Student: The target is the hydrogenase maturation factor HypA from Ferrimonas: MHEMSLAEGIMQIVETQSKGHGNKVTKVILSLGELAGVEKEALEFGFEVVSNGTIAHGAILEYHPVSGSAFCFNCCAQVPLSKQGNPCPRCDGYQLTVIDGTQMQVKSMELE
The starting minibinder is: EKEEAEFEVEVEYDGETYTVTVRVEKDDDTVRISFEFDADFEDMQAINDEVAEEAYEKIREFFEEDD

In silico complex, binder last:
Amino acid sequence: MHEMSLAEGIMQIVETQSKGHGNKVTKVILSLGELAGVEKEALEFGFEVVSNGTIAHGAILEYHPVSGSAFCFNCCAQVPLSKQGNPCPRCDGYQLTVIDGTQMQVKSMELE
Amino acid sequence: EKEEAEFEVEVEYDGETYTVTVRVEKDDDTVRISFEFDADFEDMQAINDEVAEEAYEKIREFFEEDD
């Protein structure tokens, strides 16, 4: 469900930016954090659906990953986190606050 | 024969300034336009129309300079 809403939002951005240029959207580059909770295959399916019949249909979705990280209050340090809900890799505790890795962003798009 | 331009569009939203970089590459028979955004997803959705209008104007001016 969230992936369909994301696909619709991506389509809105690329369609609006391509308007008036007469070019086809060939590639969309996304920044997608490990902790964003986005299933890539579901997103790709949703984009295929929402882009059908538009100048963005067939555009390549490329993904720039962003590593997840959190601050562990037991360790008093930043630690890597590859999945929300996982414990601190140093102490196995759960006193964590996510620092980075929840991003969801359209980084760039290309028209030809 | 090959022409290139790069320009920036700045848009303010919610107390922050966002920059969108637009590159235009024109070869004999092809035109490639690329956009690079620095806003997160929700902010980009909010500024989308304003960015598109500013970018379109600058792209159009680029092509009109060749006239």
Every structure and outcome here is computed, and none rests on a binding measurement.

What does D to R at position 49 of the binder do?

Tutor: D49, on the binder's helix, only grazes the target's T16. The mutant is a far poorer predicted binder, with no reliable pose. Arginine reverses the charge and adds length, and either could disturb the fit.

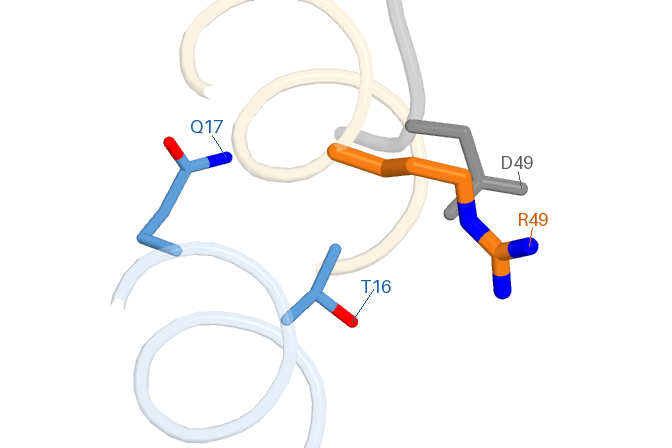
D to R at position 49 near target T16 and Q17, with the old side chain gray, the new one orange and target residues blue. Only one of the repeated predictions is pictured each time, with dashes for its possible hydrogen bonds; a bond that most other predictions lack is treated as absent in the text.

Student: How about V to R at position 31 with Q to L at position 45?

Tutor: V31, on the binder's third strand, has a backbone hydrogen bond with target N23, while helical Q45 rests on target I13. Together the edits give a better predicted binder, which becomes the parent. R31 only brushes the target, but L45 covers its G9, Q12 and I13. Leucine plausibly suits this exposed helix face, though the edits share the credit.

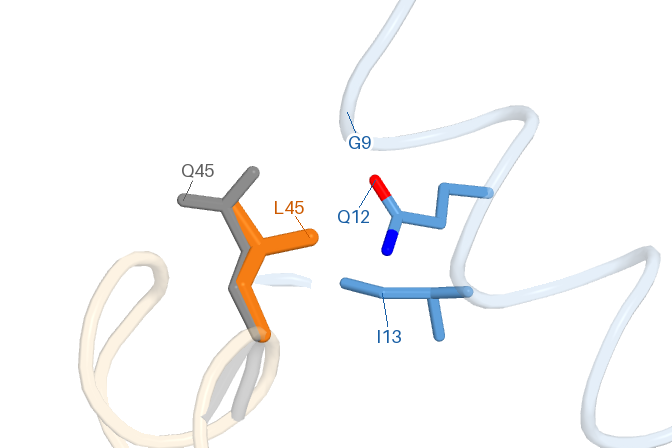
Q to L at position 45, with target G9, Q12 and I13.

Student: F to Q at position 35 and D to S at position 49?

Tutor: Strand residue F35 contacts target Q17, M109 and L111, bonding to M109's backbone, and D49 skims T16. This is about as good a predicted binder as the parent, which stays. The pose shifts: Q35 keeps Q17 and pairs with K107's backbone, while S49 still skims T16. New strand contacts may offset the lost ring.

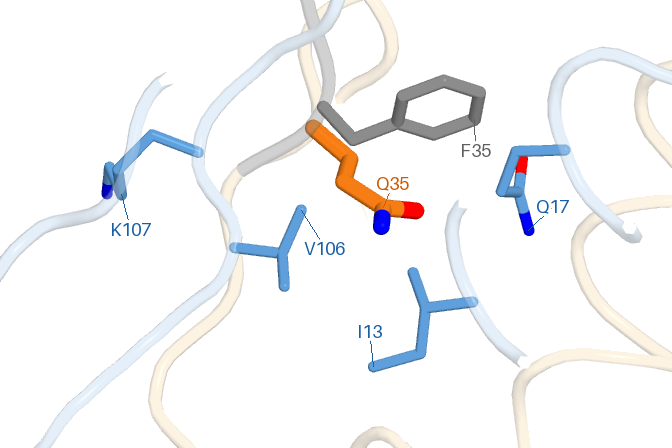
F to Q at position 35, with target I13, Q17, V106 and K107.

Student: What about D to R at position 49 on this parent?

Tutor: From that slight contact with target T16, the edit yields a poorer predicted binder. R49 reaches Q12 and I13 in a different pose, so accommodating it may cost the original fit.

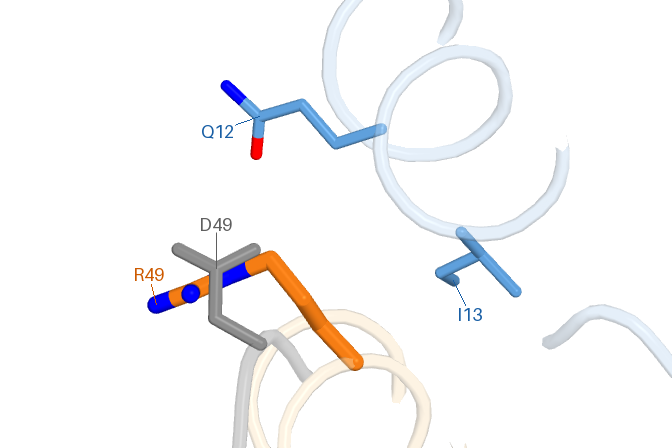
D to R at position 49, with target Q12 and I13.

Student: And F to M at position 41?

Tutor: Helical F41 nestles among target L6, G9, I10, I13, M104 and V106, and bonds to M104's backbone. The mutant is neither a better nor a poorer predicted binder, and the parent stands. M41 retains only G9, I13 and V106, but a flexible hydrophobic chain apparently suffices.

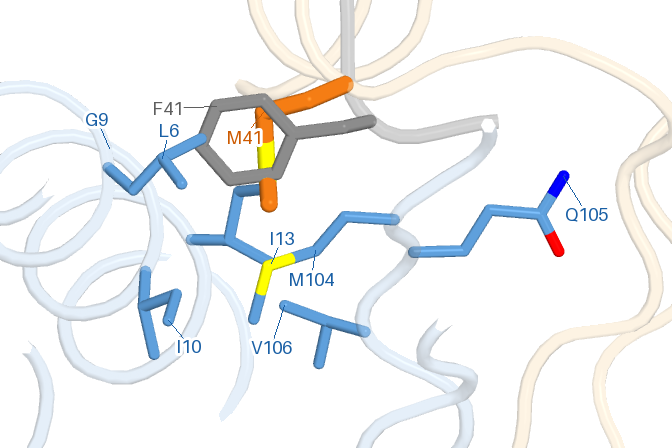
F to M at position 41, with target L6, G9, I10, I13 and M104 through V106.

Student: R to Q at position 32 plus D to I at position 38?

Tutor: Strand residue R32 hardly meets target L111 and E112, and loop residue D38 hardly meets Q105. The result is a much poorer predicted binder that finds no dependable pose. Such faint contacts don't explain why.

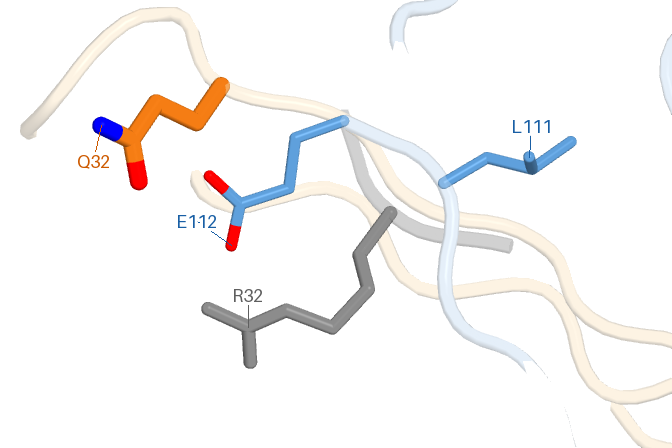
R to Q at position 32, with target L111 and E112.

Student: N to I at position 48 with D to T at position 49?

Tutor: Helical N48 lies against target I13 and T16 and hydrogen bonds to T16, Q17 and Q12's backbone; D49 grazes T16. The pair makes a far poorer predicted binder, without a convincing pose. Isoleucine cannot form the amide's hydrogen bonds, a likely cost, although T49 may contribute.

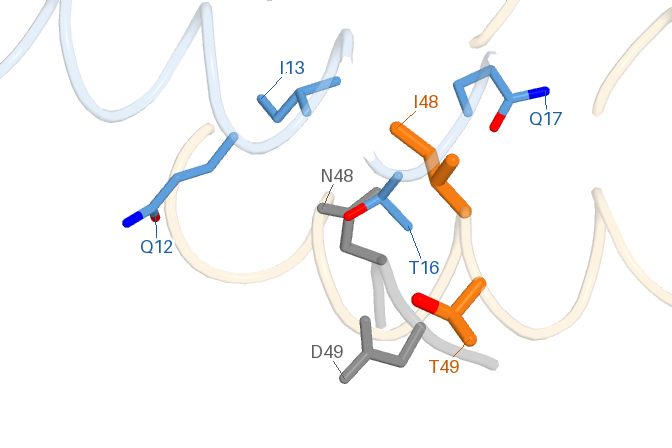
N to I at position 48 and D to T at position 49, with target Q12, I13, T16 and Q17.

Student: F to W at position 35 and F to K at position 41?

Tutor: F35 touches target Q17, M109 and L111, and F41 fills the hydrophobic patch around I10 and M104. We get a poorer predicted binder. In a shifted pose, W35 spans Q17 and V106 through M109, while K41 merely brushes T102. The charge probably suits the patch badly, but the effects aren't separated.

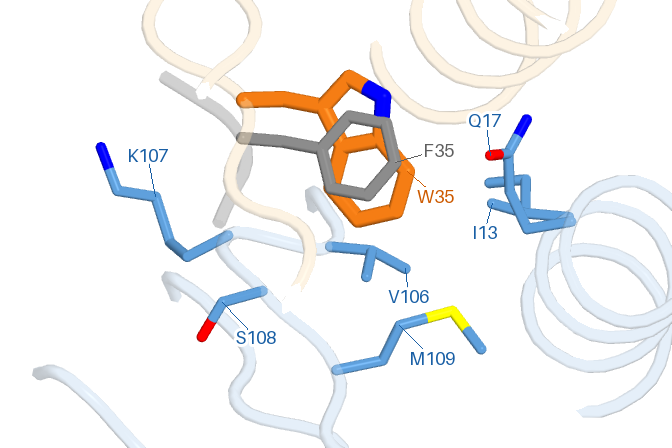
F to W at position 35, with target I13, Q17 and V106 through M109.

Student: V to S at position 51?

Tutor: V51, in the helix, leans on target Q17. With serine, the design is a much poorer predicted binder and has no trustworthy pose. Losing nonpolar bulk may weaken both that contact and the binder's own packing.

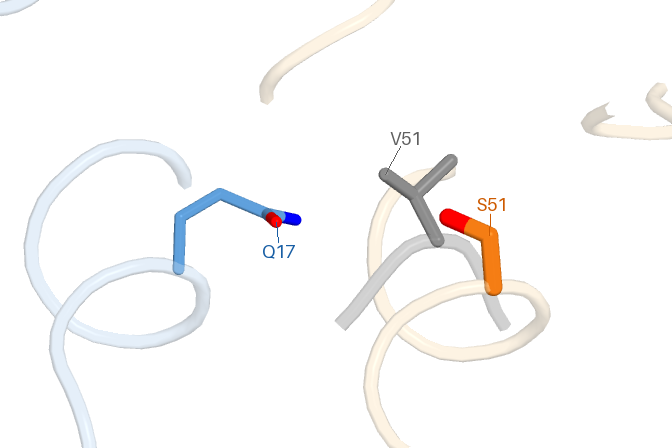
V to S at position 51, with target Q17.

Student: R to L at position 32 with L to E at position 45?

Tutor: R32 skims target L111 and E112, and L45 covers G9, Q12 and I13. This mutant is a far poorer predicted binder, and its placement is uncertain. Glutamate beside I13 could be unfavorable, but losing R32 may matter too.

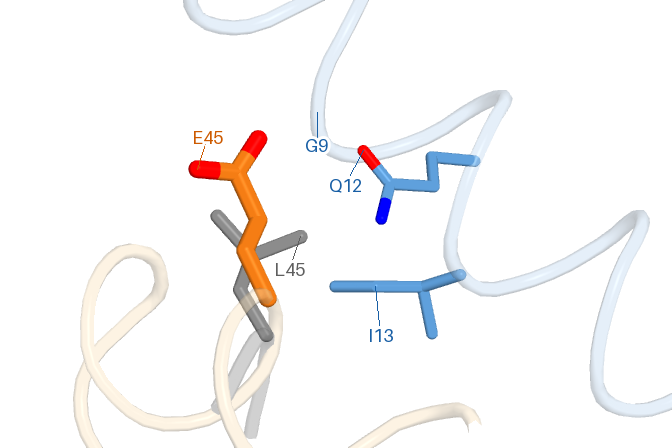
L to E at position 45, with target G9, Q12 and I13.

Student: D to Q at position 67?

Tutor: D67 ends the binder and has no lasting target contact. The mutant is a better predicted binder and takes over as parent. Q67 also stays clear, yet the strand pairing slides by two residues: binder R31, I33 and F35 now bond to the backbones of target L111, M109 and K107. Local contacts don't explain the gain, and similar pairing appeared earlier without one.

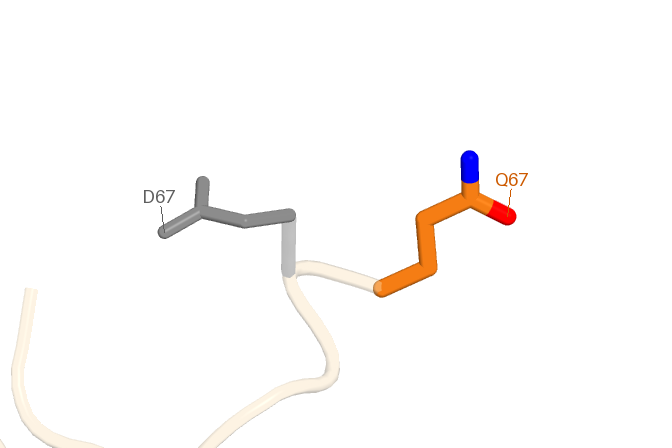
D to Q at position 67, with no target residue close enough to draw.

Student: A to E at position 5 and F to I at position 35?

Tutor: A5, on the first strand, makes no steady target contact; F35 now lies on target Q17 and M109. These edits produce a poorer predicted binder. E5 stays away, while I35 loses Q17 and moves its backbone bond to M109, perhaps because it has less reach.

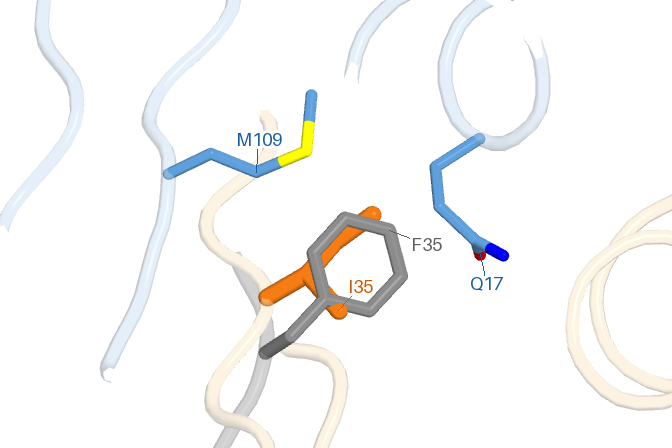
F to I at position 35, with target Q17 and M109.

Student: How does D to R at position 49 fare with Q67 present?

Tutor: D49 still just grazes target T16. The mutant is a far poorer predicted binder. R49 contacts Q12 and I13, the pose shifts, and binder R31 and I33 lose their hold on target H21. Arginine seems to gain its contacts by displacing others.

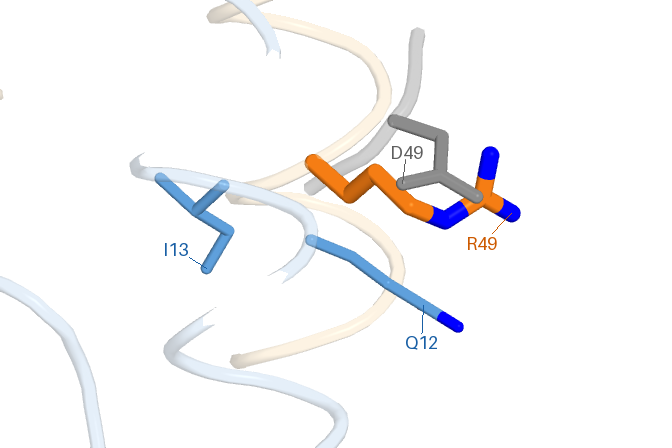
D to R at position 49, with target Q12 and I13.

Student: And R back to V at position 31?

Tutor: R31 hydrogen bonds to the backbones of target H21 and L111. Reverting it gives a poorer predicted binder. V31 bonds to N23, the original strand pairing returns, and binder R32 trades its salt bridge with target E110 for one with E112. This lone edit suggests that arginine helps here, possibly by anchoring the strand.

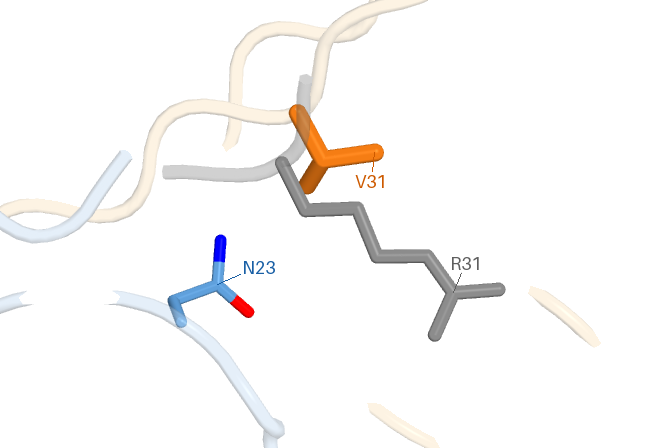
R to V at position 31, with target N23.

Student: F to Y at position 35 with F to M at position 63?

Tutor: F35 rests on target Q17 and M109, and F63, late in the helix, on H21. The combination is a much poorer predicted binder. Y35 adds V106 and M63 keeps H21, but the pose shifts and binder R31 and I33 release H21. Either edit could be responsible.

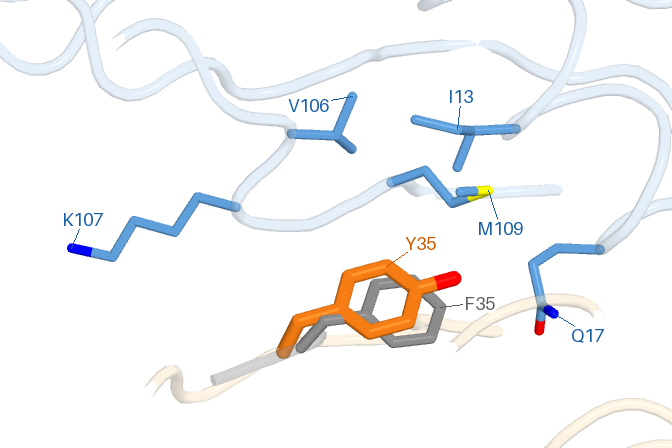
F to Y at position 35, with target I13, Q17, V106, K107 and M109.

Student: F to I at position 35 with A to M at position 39?

Tutor: F35 touches target Q17 and M109, while loop residue A39 bonds through its backbone to Q105. The outcome is a poorer predicted binder. M39 preserves that bond; I35 keeps Q17 and the K107 pairing but loses M109, a possible cause.

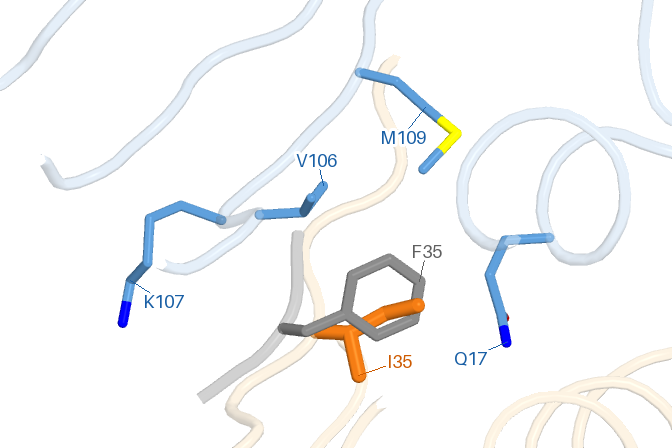
F to I at position 35, with target Q17, V106, K107 and M109.

Student: What about F to I at position 35 alone?

Tutor: Replacing the ring that bridges target Q17 and M109 is enough to make a poorer predicted binder. I35 touches only M109, and the strand pairing slips back. In all three mutants isoleucine reaches just one of the two, suggesting that it is too short.

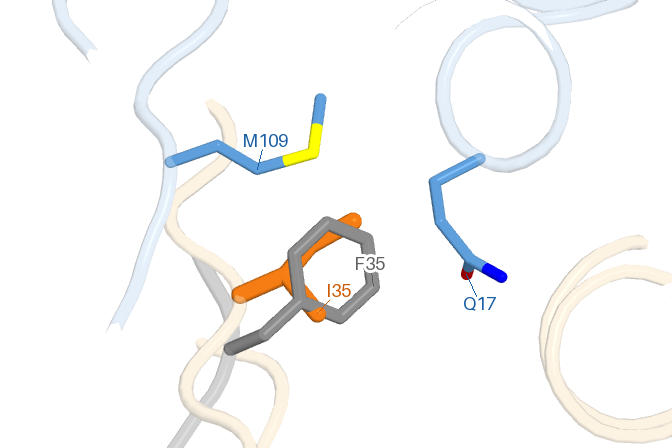
F to I at position 35, with target Q17 and M109.

Student: R to K at position 32 and A to P at position 52?

Tutor: R32 contacts target S108 and forms a salt bridge with E110, and helical A52 sits against T16. This is a poorer predicted binder. K32 keeps only S108, and P52 loses steady contact. Proline may bend the helix, though the missing salt bridge could also count.

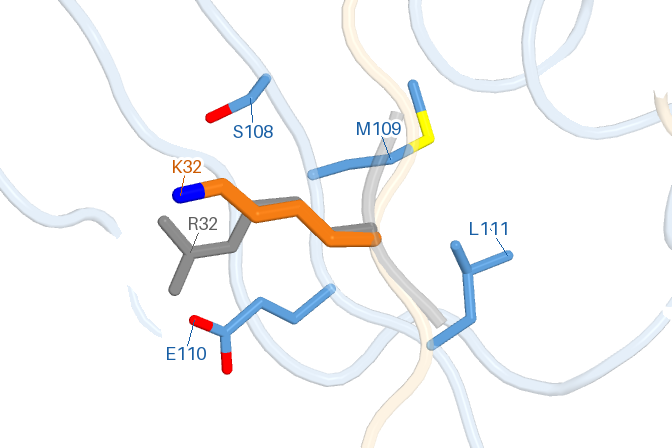
R to K at position 32, with target S108 through L111.

Student: D to K at position 29 and F to N at position 63?

Tutor: Loop residue D29 brushes target L111 and E112, while F63 presses on H21. The mutant proves a far poorer predicted binder. K29 remains peripheral, N63 scarcely reaches H21, and binder R31 loses its bond there. Removing the ring may loosen this corner, but the charge reversal isn't ruled out.

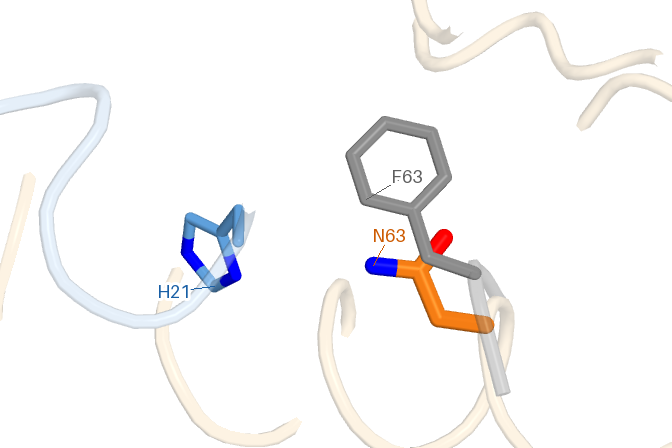
F to N at position 63, with target H21.

Student: Which design comes out best, and what does this target want?

Tutor: The best carries R31, L45 and Q67, and is a far better predicted binder than the start, with a confidently modelled interface: EKEEAEFEVEVEYDGETYTVTVRVEKDDDTRRISFEFDADFEDMLAINDEVAEEAYEKIREFFEEDQ

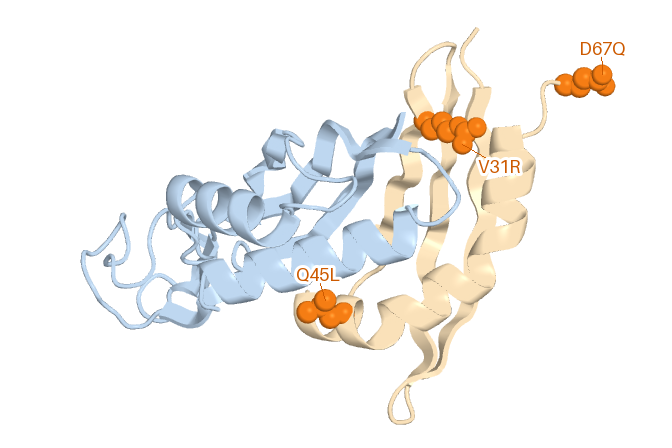
The final complex, target pale blue and binder pale orange, with side chains that differ from the start as orange spheres.

The predictions favor a binder strand paired with target K107, M109 and L111. It carries arginine at 31 reaching target H21, arginine at 32 near E110, and phenylalanine at 35 bridging Q17 and M109.

On the binder's helix, they favor hydrophobic F41, M44 and L45 around target I13, with methionine tolerated at 41. N48 supplies hydrogen bonds to target T16 and Q17, and Y56, I59 and F63 gather around H21.

They argue against arginine at 49, serine at 51, isoleucine at 35 and valine at 31. More tentatively, since these came in paired edits, avoid charges at 41 and 45, proline at 52, and replacing R32, N48 or F63.